Biochemist: The target is an HTH araC/xylS-type domain-containing protein from an Opitutae bacterium: MVGIIGTVRPYGDGELKWERDDEIGRAVSFIRKNFRKELAIADLIKVSRLNHRKLHRGFVELFGVAPMQFITRTRIEAACDDLLTTSKKLSDIAKENGFYDQSSFTQHFRRQMGITPLKYRKQKGFNYLNYFI

The starting binder is a nanobody: QVQLQESGGGLVQAGGSLRLSCAASRSTKFLWRMNWYRQPPGMQRELVATINFLGITNYADSVKGRFTISRDRARNTVYLQMNSLKPEDTGVYYCNAELLPPGGSGLQSYWGQGTQVTVSS

Backbone model:
């Protein structure tokens, strides 16, 4: 019993880690460190040492999305953390997480999540005692 | 679709520990985020801890440093290790899974039935 608690400790206690140390793992690690900046497929090809086809196939098999979609999901995920844990303005969240502007952020967020960033914050956030569903 | 079952709640003295588990009925390959919420007596449900699909965790200020969320993908189970428990931690704890499948159907959200945690002074 006690051993289960002591042996099951995830990565993520303050540093992003990906357990794979292969070609896809290198691409994921690069995305985690750099998603706030502009990224191109060429950057992922370089760090993973995979060609475009193998990189795409690897991401689809492991994550169900193409590499550029994975970058967008990573940006949306980081924005979700800000939406849940802070009161930052949507424009600041957008810029800080690699979106061109708030409009682009909101469009990608709605497309991906099915709801607006503001609605997600109001329904899910730490700071909304009266907005919990 | 996905059914969540919480376990591990109970009565514990202040300063004690509990480990909550939330088992999913099927593989959660497209799991976006797992959350633990709690509802204290007479209060609204509040977010306690979250772990995203990349393994990044975040916590409410009131539990930071005492609670740890973790995930076992092979068992489709998420855990909440609760240490240094206080009477203020008393409430019903709910597991919430968010899935984001490919194909643009949007975020899908599933809730467990809850497990009672009571911390006596």
């Amino acid at each position: 019993m006690v051993g289960i608690i002591g042996t099951v400790r995830p990565y993520g206690d303050g540093e992003l880690k990906w357990e794979r140390d292969d070609e896809i793992g290198r691409a994921v690690s690069f995305i985690r460190k750099n998603f706030r900046k502009e990224l191109a497929i060429a950057d992922l090809i370089k760090v993973s040492r995979l060609n475009h086809r193998k990189l795409h196939r690897g991401f689809v098999e492991l994550f169900g999305v193409a590499p550029m979609q994975f970058i967008t999901r990573t940006r949306i995920e980081a924005a979700c953390d800000d939406l849940l844990t802070t009161s930052k303005k949507l424009s600041d969240i957008a810029k800080e997480n690699g979106f061109y502007d708030q409009s682009s952020f909101t469009q990608h967020f709605r497309r991906q999540m099915g709801i607006t960033p503001l609605k997600y914050r109001k329904q899910k956030g730490f700071n909304y005692l009266n907005y919990f569903i | 679709q996905v059914q969540l079952q919480e376990s591990g709640g109970g009565l514990v003295q202040a300063g004690g520990s509990l480990r909550l588990s939330c088992a999913a009925s099927r593989s959660t390959k497209f799991l976006w985020r797992m959350n633990w919420y709690r509802q204290p007596p007479g209060m609204q449900r509040e977010l306690v801890a979250t772990i995203n699909f990349l393994g990044i965790t975040n916590y409410a200020d009131s539990v930071k440093g005492r609670f740890t969320i973790s995930r076992d993908r092979a068992r489709n189970t998420v855990y909440l290790q609760m240490n240094s428990l206080k009477p203020e931690d008393t409430g019903v704890y709910y597991c919430n899974a968010e899935l984001l499948p490919p194909g643009g159907s949007g975020l899908q959200s599933y809730w467990g039935q809850g497990t009672q945690v009571t911390v006596s002074s």

Where do they meet?

Structural biologist: Mainly on the target's helices. Numbering each chain sequentially, binder W32 in CDR1 lies against target R73, I76, E77 and M113, while binder R33 pairs with the target's acidic E77 and D81. CDR2 reaches target F70, and CDR3 reaches target Y120 and K124. None of these binders has been made or assayed; structures and outcomes alike are predictions.

Biochemist: Binder G55, in CDR2, grazes target Y11 and G12. After G55S, does the nanobody bind more or less avidly?

Structural biologist: More avidly, the prediction says, so this design becomes the running best. The serine only brushes target T7, but the binder shifts and its Y37 meets target K124. Replacing glycine may restrain the loop; direct contacts explain little.

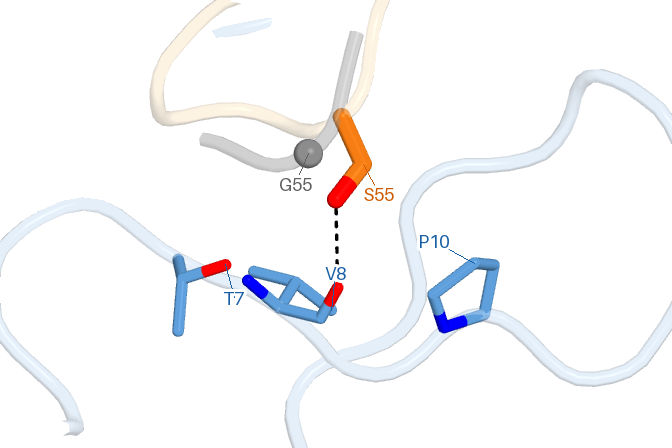
Binder G55S, with the old residue in gray, the new in orange, and target T7, V8 and P10 in blue. The close-ups each come from a single predicted structure, whose polar contacts are dashed; the text goes by what most predictions agree on, which may be fewer bonds.

Biochemist: Binder F53 rests on target F70, R73 and E77. I'd welcome your opinion on whether F53V pushes affinity up or down.

Structural biologist: Far down, as modelled. Valine finds no lasting contact, and the binder moves. It is probably too short to cover the surface under the ring.

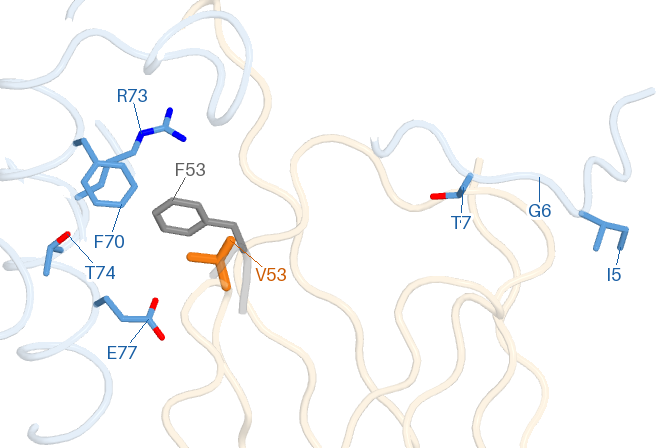
Binder F53V, with target residues including F70, R73 and E77.

Biochemist: In CDR3, binder G106 skims target Q112, M113 and G114. Compare G106T with the running best: which binds more tightly?

Structural biologist: The running best is predicted to. Threonine just grazes target Q112, and binder N96 and E98 lose hydrogen bonds to target K124 and Y120, respectively. A branched residue may distort this loop.

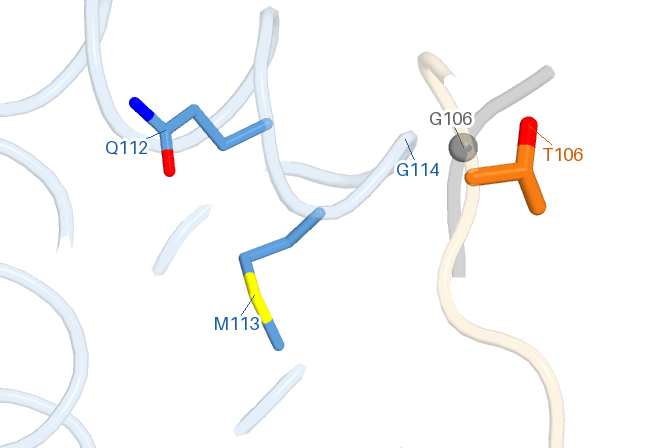
Binder G106T beside target Q112, M113 and G114.

Biochemist: Binder S109 hydrogen-bonds to target K124. Is binding more or less avid after S109D?

Structural biologist: More avid, by prediction, and the replacement joins G55S in the running best. Aspartate forms a salt bridge with that lysine. Charge pairing likely helps, although contacts also rearrange elsewhere.

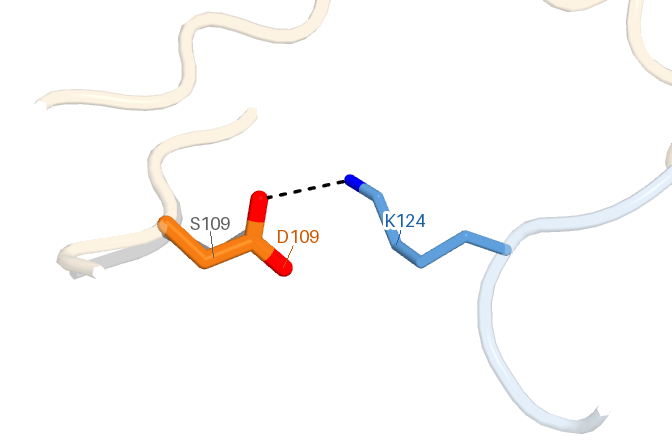
Binder S109D with target K124.

Biochemist: Binder F53 now touches target F70 and E77, with a backbone hydrogen bond to the latter. Would F53L push affinity up or down?

Structural biologist: Sharply down in the prediction, with no reliable placement of the binder from which to read contacts. Since valine also fares badly, I infer that hydrophobicity alone cannot substitute for the broad, flat ring.

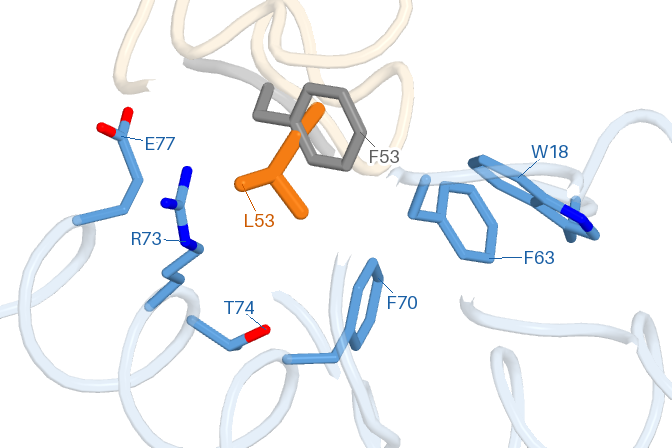
Binder F53L, with target residues including F70, T74 and E77.

Biochemist: Binder W32 contacts target R73, I76, E77 and M113, and binder P102 sits against target G64. Which binds more tightly, W32Y+P102F or the running best?

Structural biologist: The running best, as computed. The tyrosine has no stable contact, while the new phenylalanine meets target G64 and V65. Tyrosine's hydroxyl may suit the site poorly, or losing proline may loosen CDR3; this design cannot separate the two.

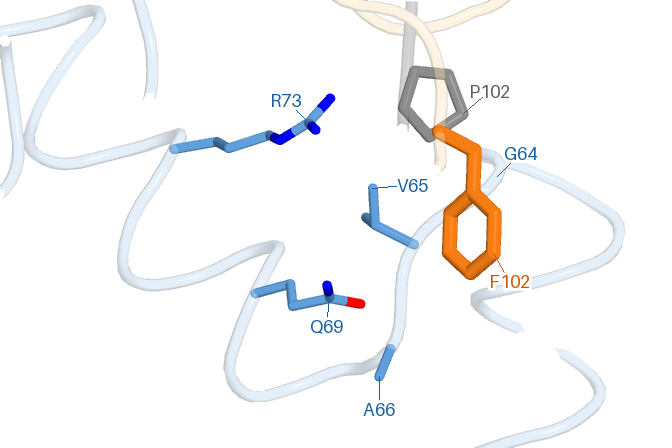
Binder P102F, with target residues including G64 and V65.

Biochemist: Binder W32 has those same neighbours, and binder N58 leans on target T85. After W32F+N58R, is binding more or less avid?

Structural biologist: Far more avid, the model suggests, and both replacements carry forward. Phenylalanine keeps the tryptophan's partners and adds target C80, while arginine forms salt bridges with target E77 and D81. A compact nonpolar ring may seat better, and positive charge suits that acidic patch, but neither replacement can be credited alone.

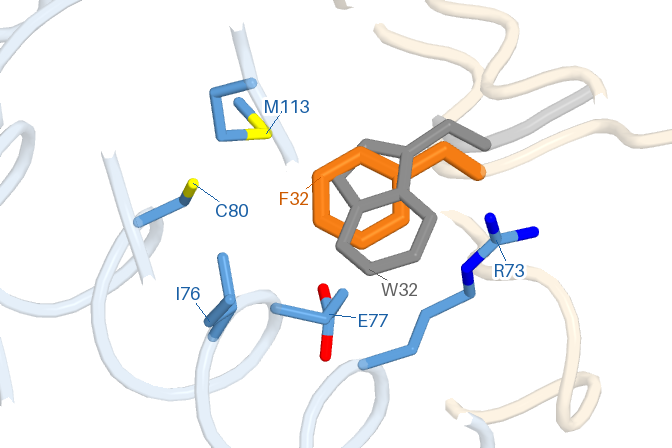
Binder W32F among target R73, I76, E77, C80 and M113.

Biochemist: Binder S55 now lightly touches target G14, E15 and L16. Do you expect S55A to move affinity up or down?

Structural biologist: Neither direction, by prediction, so serine stays. Alanine brushes target L16, and binder Y37 and R45 leave target F126. The hydroxyl seems dispensable, which fits the earlier gain coming from replacing a flexible glycine.

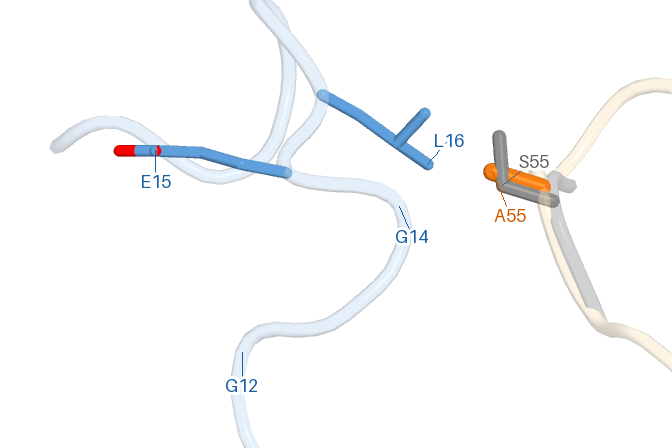
Binder S55A near target G12, G14, E15 and L16.

Biochemist: Binder E98 hydrogen-bonds to target Y120 and makes a salt bridge with target K124. Compare E98Y with the running best: which holds more tightly?

Structural biologist: The running best, by a wide predicted margin. Tyrosine scarcely reaches the lysine, both polar interactions disappear, and the binder repositions. A bulky neutral ring apparently cannot do the carboxylate's job.

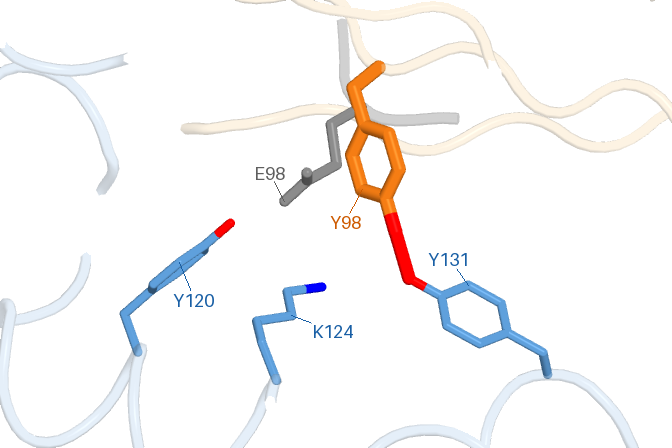
Binder E98Y with target Y120, K124 and Y131.

Biochemist: Binder L107 nestles against target M113 and Y120, and its backbone hydrogen-bonds to the methionine's backbone. Does L107Q bind more or less avidly?

Structural biologist: Much less avidly, as modelled. Glutamine retains both interactions with target M113 but loses target Y120. That suggests the backbone bond needs support from a nonpolar side chain spanning both residues.

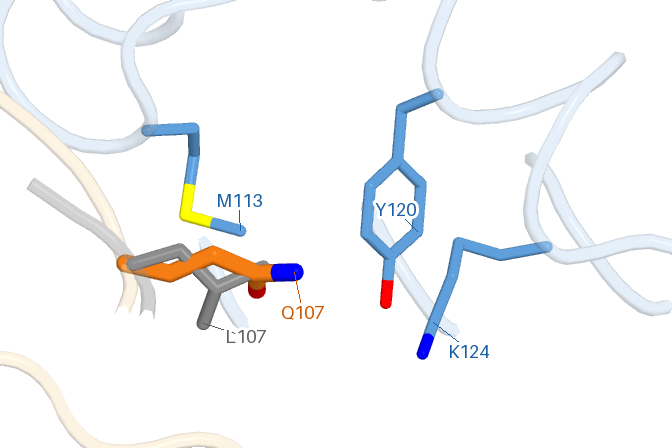
Binder L107Q beside target M113, Y120 and K124.

Biochemist: Binder L100 lies against target R73 and M113, with a backbone hydrogen bond to the arginine. What is your view of L100Y: affinity up or down?

Structural biologist: Predicted affinity falls steeply. Tyrosine touches target R73 and Q112, but the hydrogen bond and methionine contact are gone. The larger side chain probably displaces the loop.

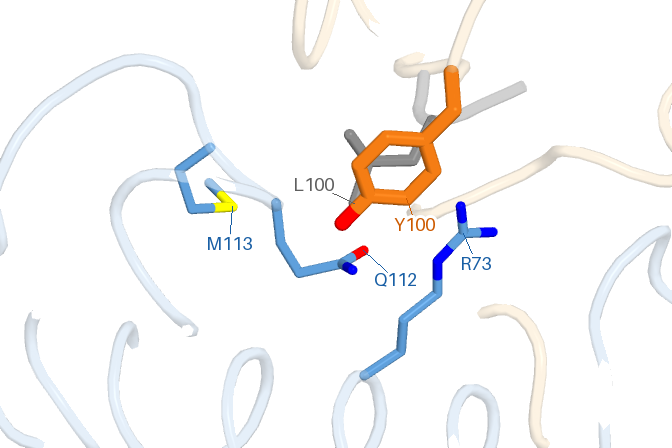
Binder L100Y with target R73, Q112 and M113.

Biochemist: Binder R33 forms salt bridges with target E77 and D81 and touches target C80, while binder L107 covers target M113 and Y120. Which binds more tightly, R33W+L107V or the running best?

Structural biologist: The running best is expected to, by far. This design has no dependable bound arrangement. Tryptophan removes a charge facing the acidic patch, and valine shortens a nonpolar side chain; either or both could be responsible.

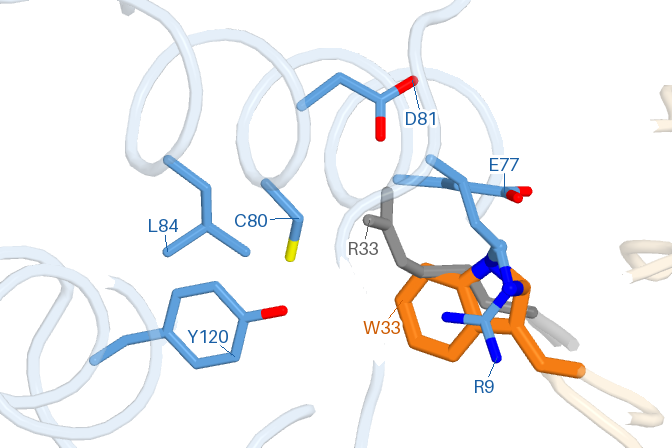
Binder R33W, with target residues including E77, C80 and D81.

Biochemist: Binder N52 hydrogen-bonds to target E77. After N52Q, does the nanobody bind more or less avidly?

Structural biologist: Far less avidly, according to the prediction. Glutamine still touches the glutamate but loses the hydrogen bond. Its extra methylene likely carries the amide out of position.

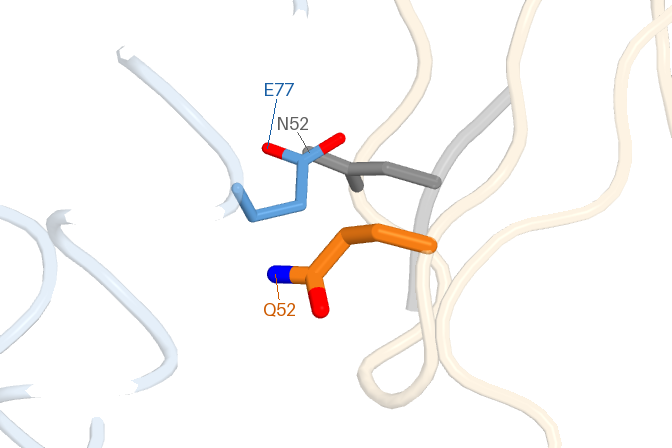
Binder N52Q with target E77.

Biochemist: Binder T50 makes glancing contact with target E77. Would you say T50S pushes affinity up or down?

Structural biologist: Neither, as computed, and threonine stays. Serine grazes target D81 instead, and binder R33 slips off target C80. This marginal position seems to have little need for the methyl group.

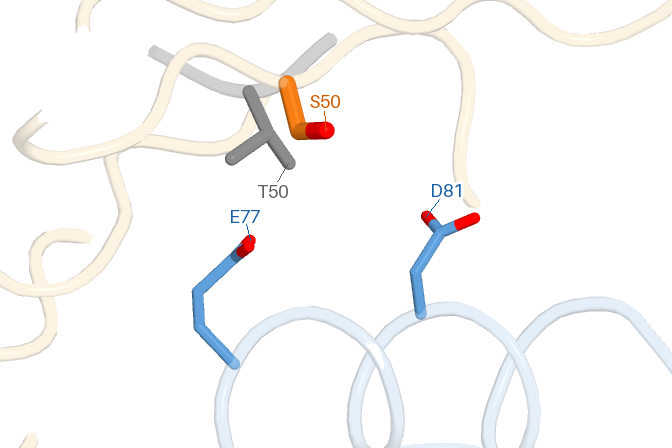
Binder T50S near target E77 and D81.

Biochemist: Binder F32 sits among target R73, I76, E77, C80 and M113, and binder N52 hydrogen-bonds to that E77. Compare F32E+N52K with the running best: which is tighter?

Structural biologist: The running best, with a large predicted advantage. The new glutamate pairs with target R73 but lies near the like-charged target E77, while the lysine pairs with target D81. These salt bridges probably cannot offset the repulsion, the missing ring and the lost hydrogen bond, though each replacement's share is unknown.

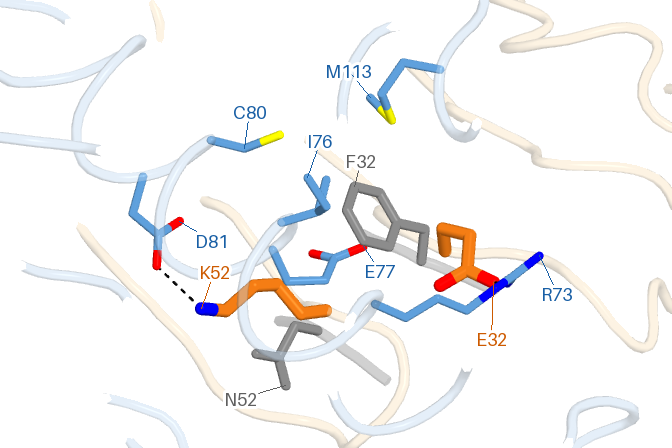
Binder F32E+N52K, with target residues including R73, E77 and D81.

Biochemist: Binder T57 just reaches target G12. Is binding more or less avid after T57V?

Structural biologist: Apparently neither; predicted binding looks unchanged, so the running best stands. Valine makes no persistent contact, and binder Y37 and R45 lose target F126. This threonine seems to contribute little to the interface.

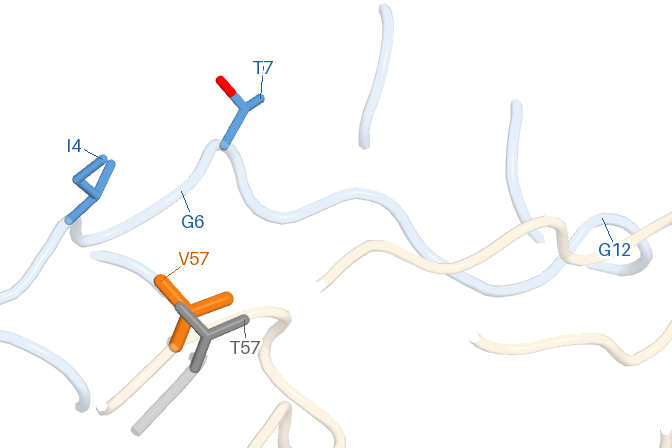
Binder T57V near target I4, G6, T7 and G12.

Biochemist: Which design comes out best overall?

Structural biologist: W32F+G55S+N58R+S109D, which is predicted to bind far better than the starting nanobody and has a confidently modelled interface: QVQLQESGGGLVQAGGSLRLSCAASRSTKFLFRMNWYRQPPGMQRELVATINFLSITRYADSVKGRFTISRDRARNTVYLQMNSLKPEDTGVYYCNAELLPPGGSGLQDYWGQGTQVTVSS

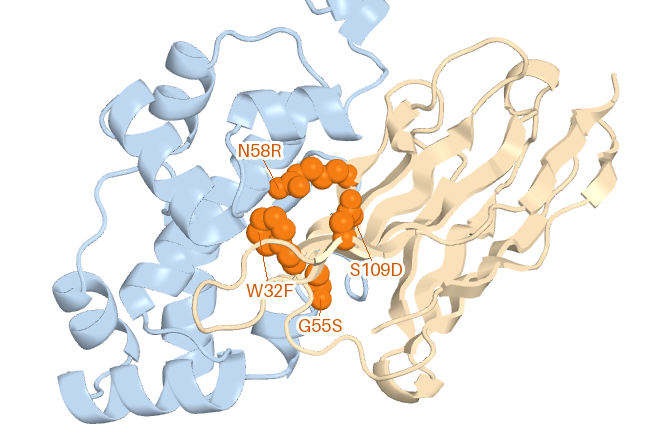
The final complex, with the target pale blue, the binder pale orange, and the side chains of W32F+G55S+N58R+S109D as orange spheres.

Biochemist: So what does this target want from a binder?

Structural biologist: The predictions favor closely fitted nonpolar side chains flanked by complementary charges. Binder F32 and F53 lay rings along the target helix bearing F70, R73 and E77, while binder L100 and L107 cover target M113. The target's acidic E77 and D81 take arginines at binder positions 33 and 58, with a short amide at 52. Target K124 takes carboxylates at binder positions 98 and 109. In the binder's loops, serine or alanine suits position 55, and glycine is preferred to threonine at 106.

They disfavor aliphatic replacements for binder F53, tyrosine at 98 or 100, and glutamine at 52 or 107. Designs that put a polar group at binder position 32 or remove the charge at 33 also fare poorly, though each carries another replacement. Conservative changes at binder positions 50 and 57 make little predicted difference.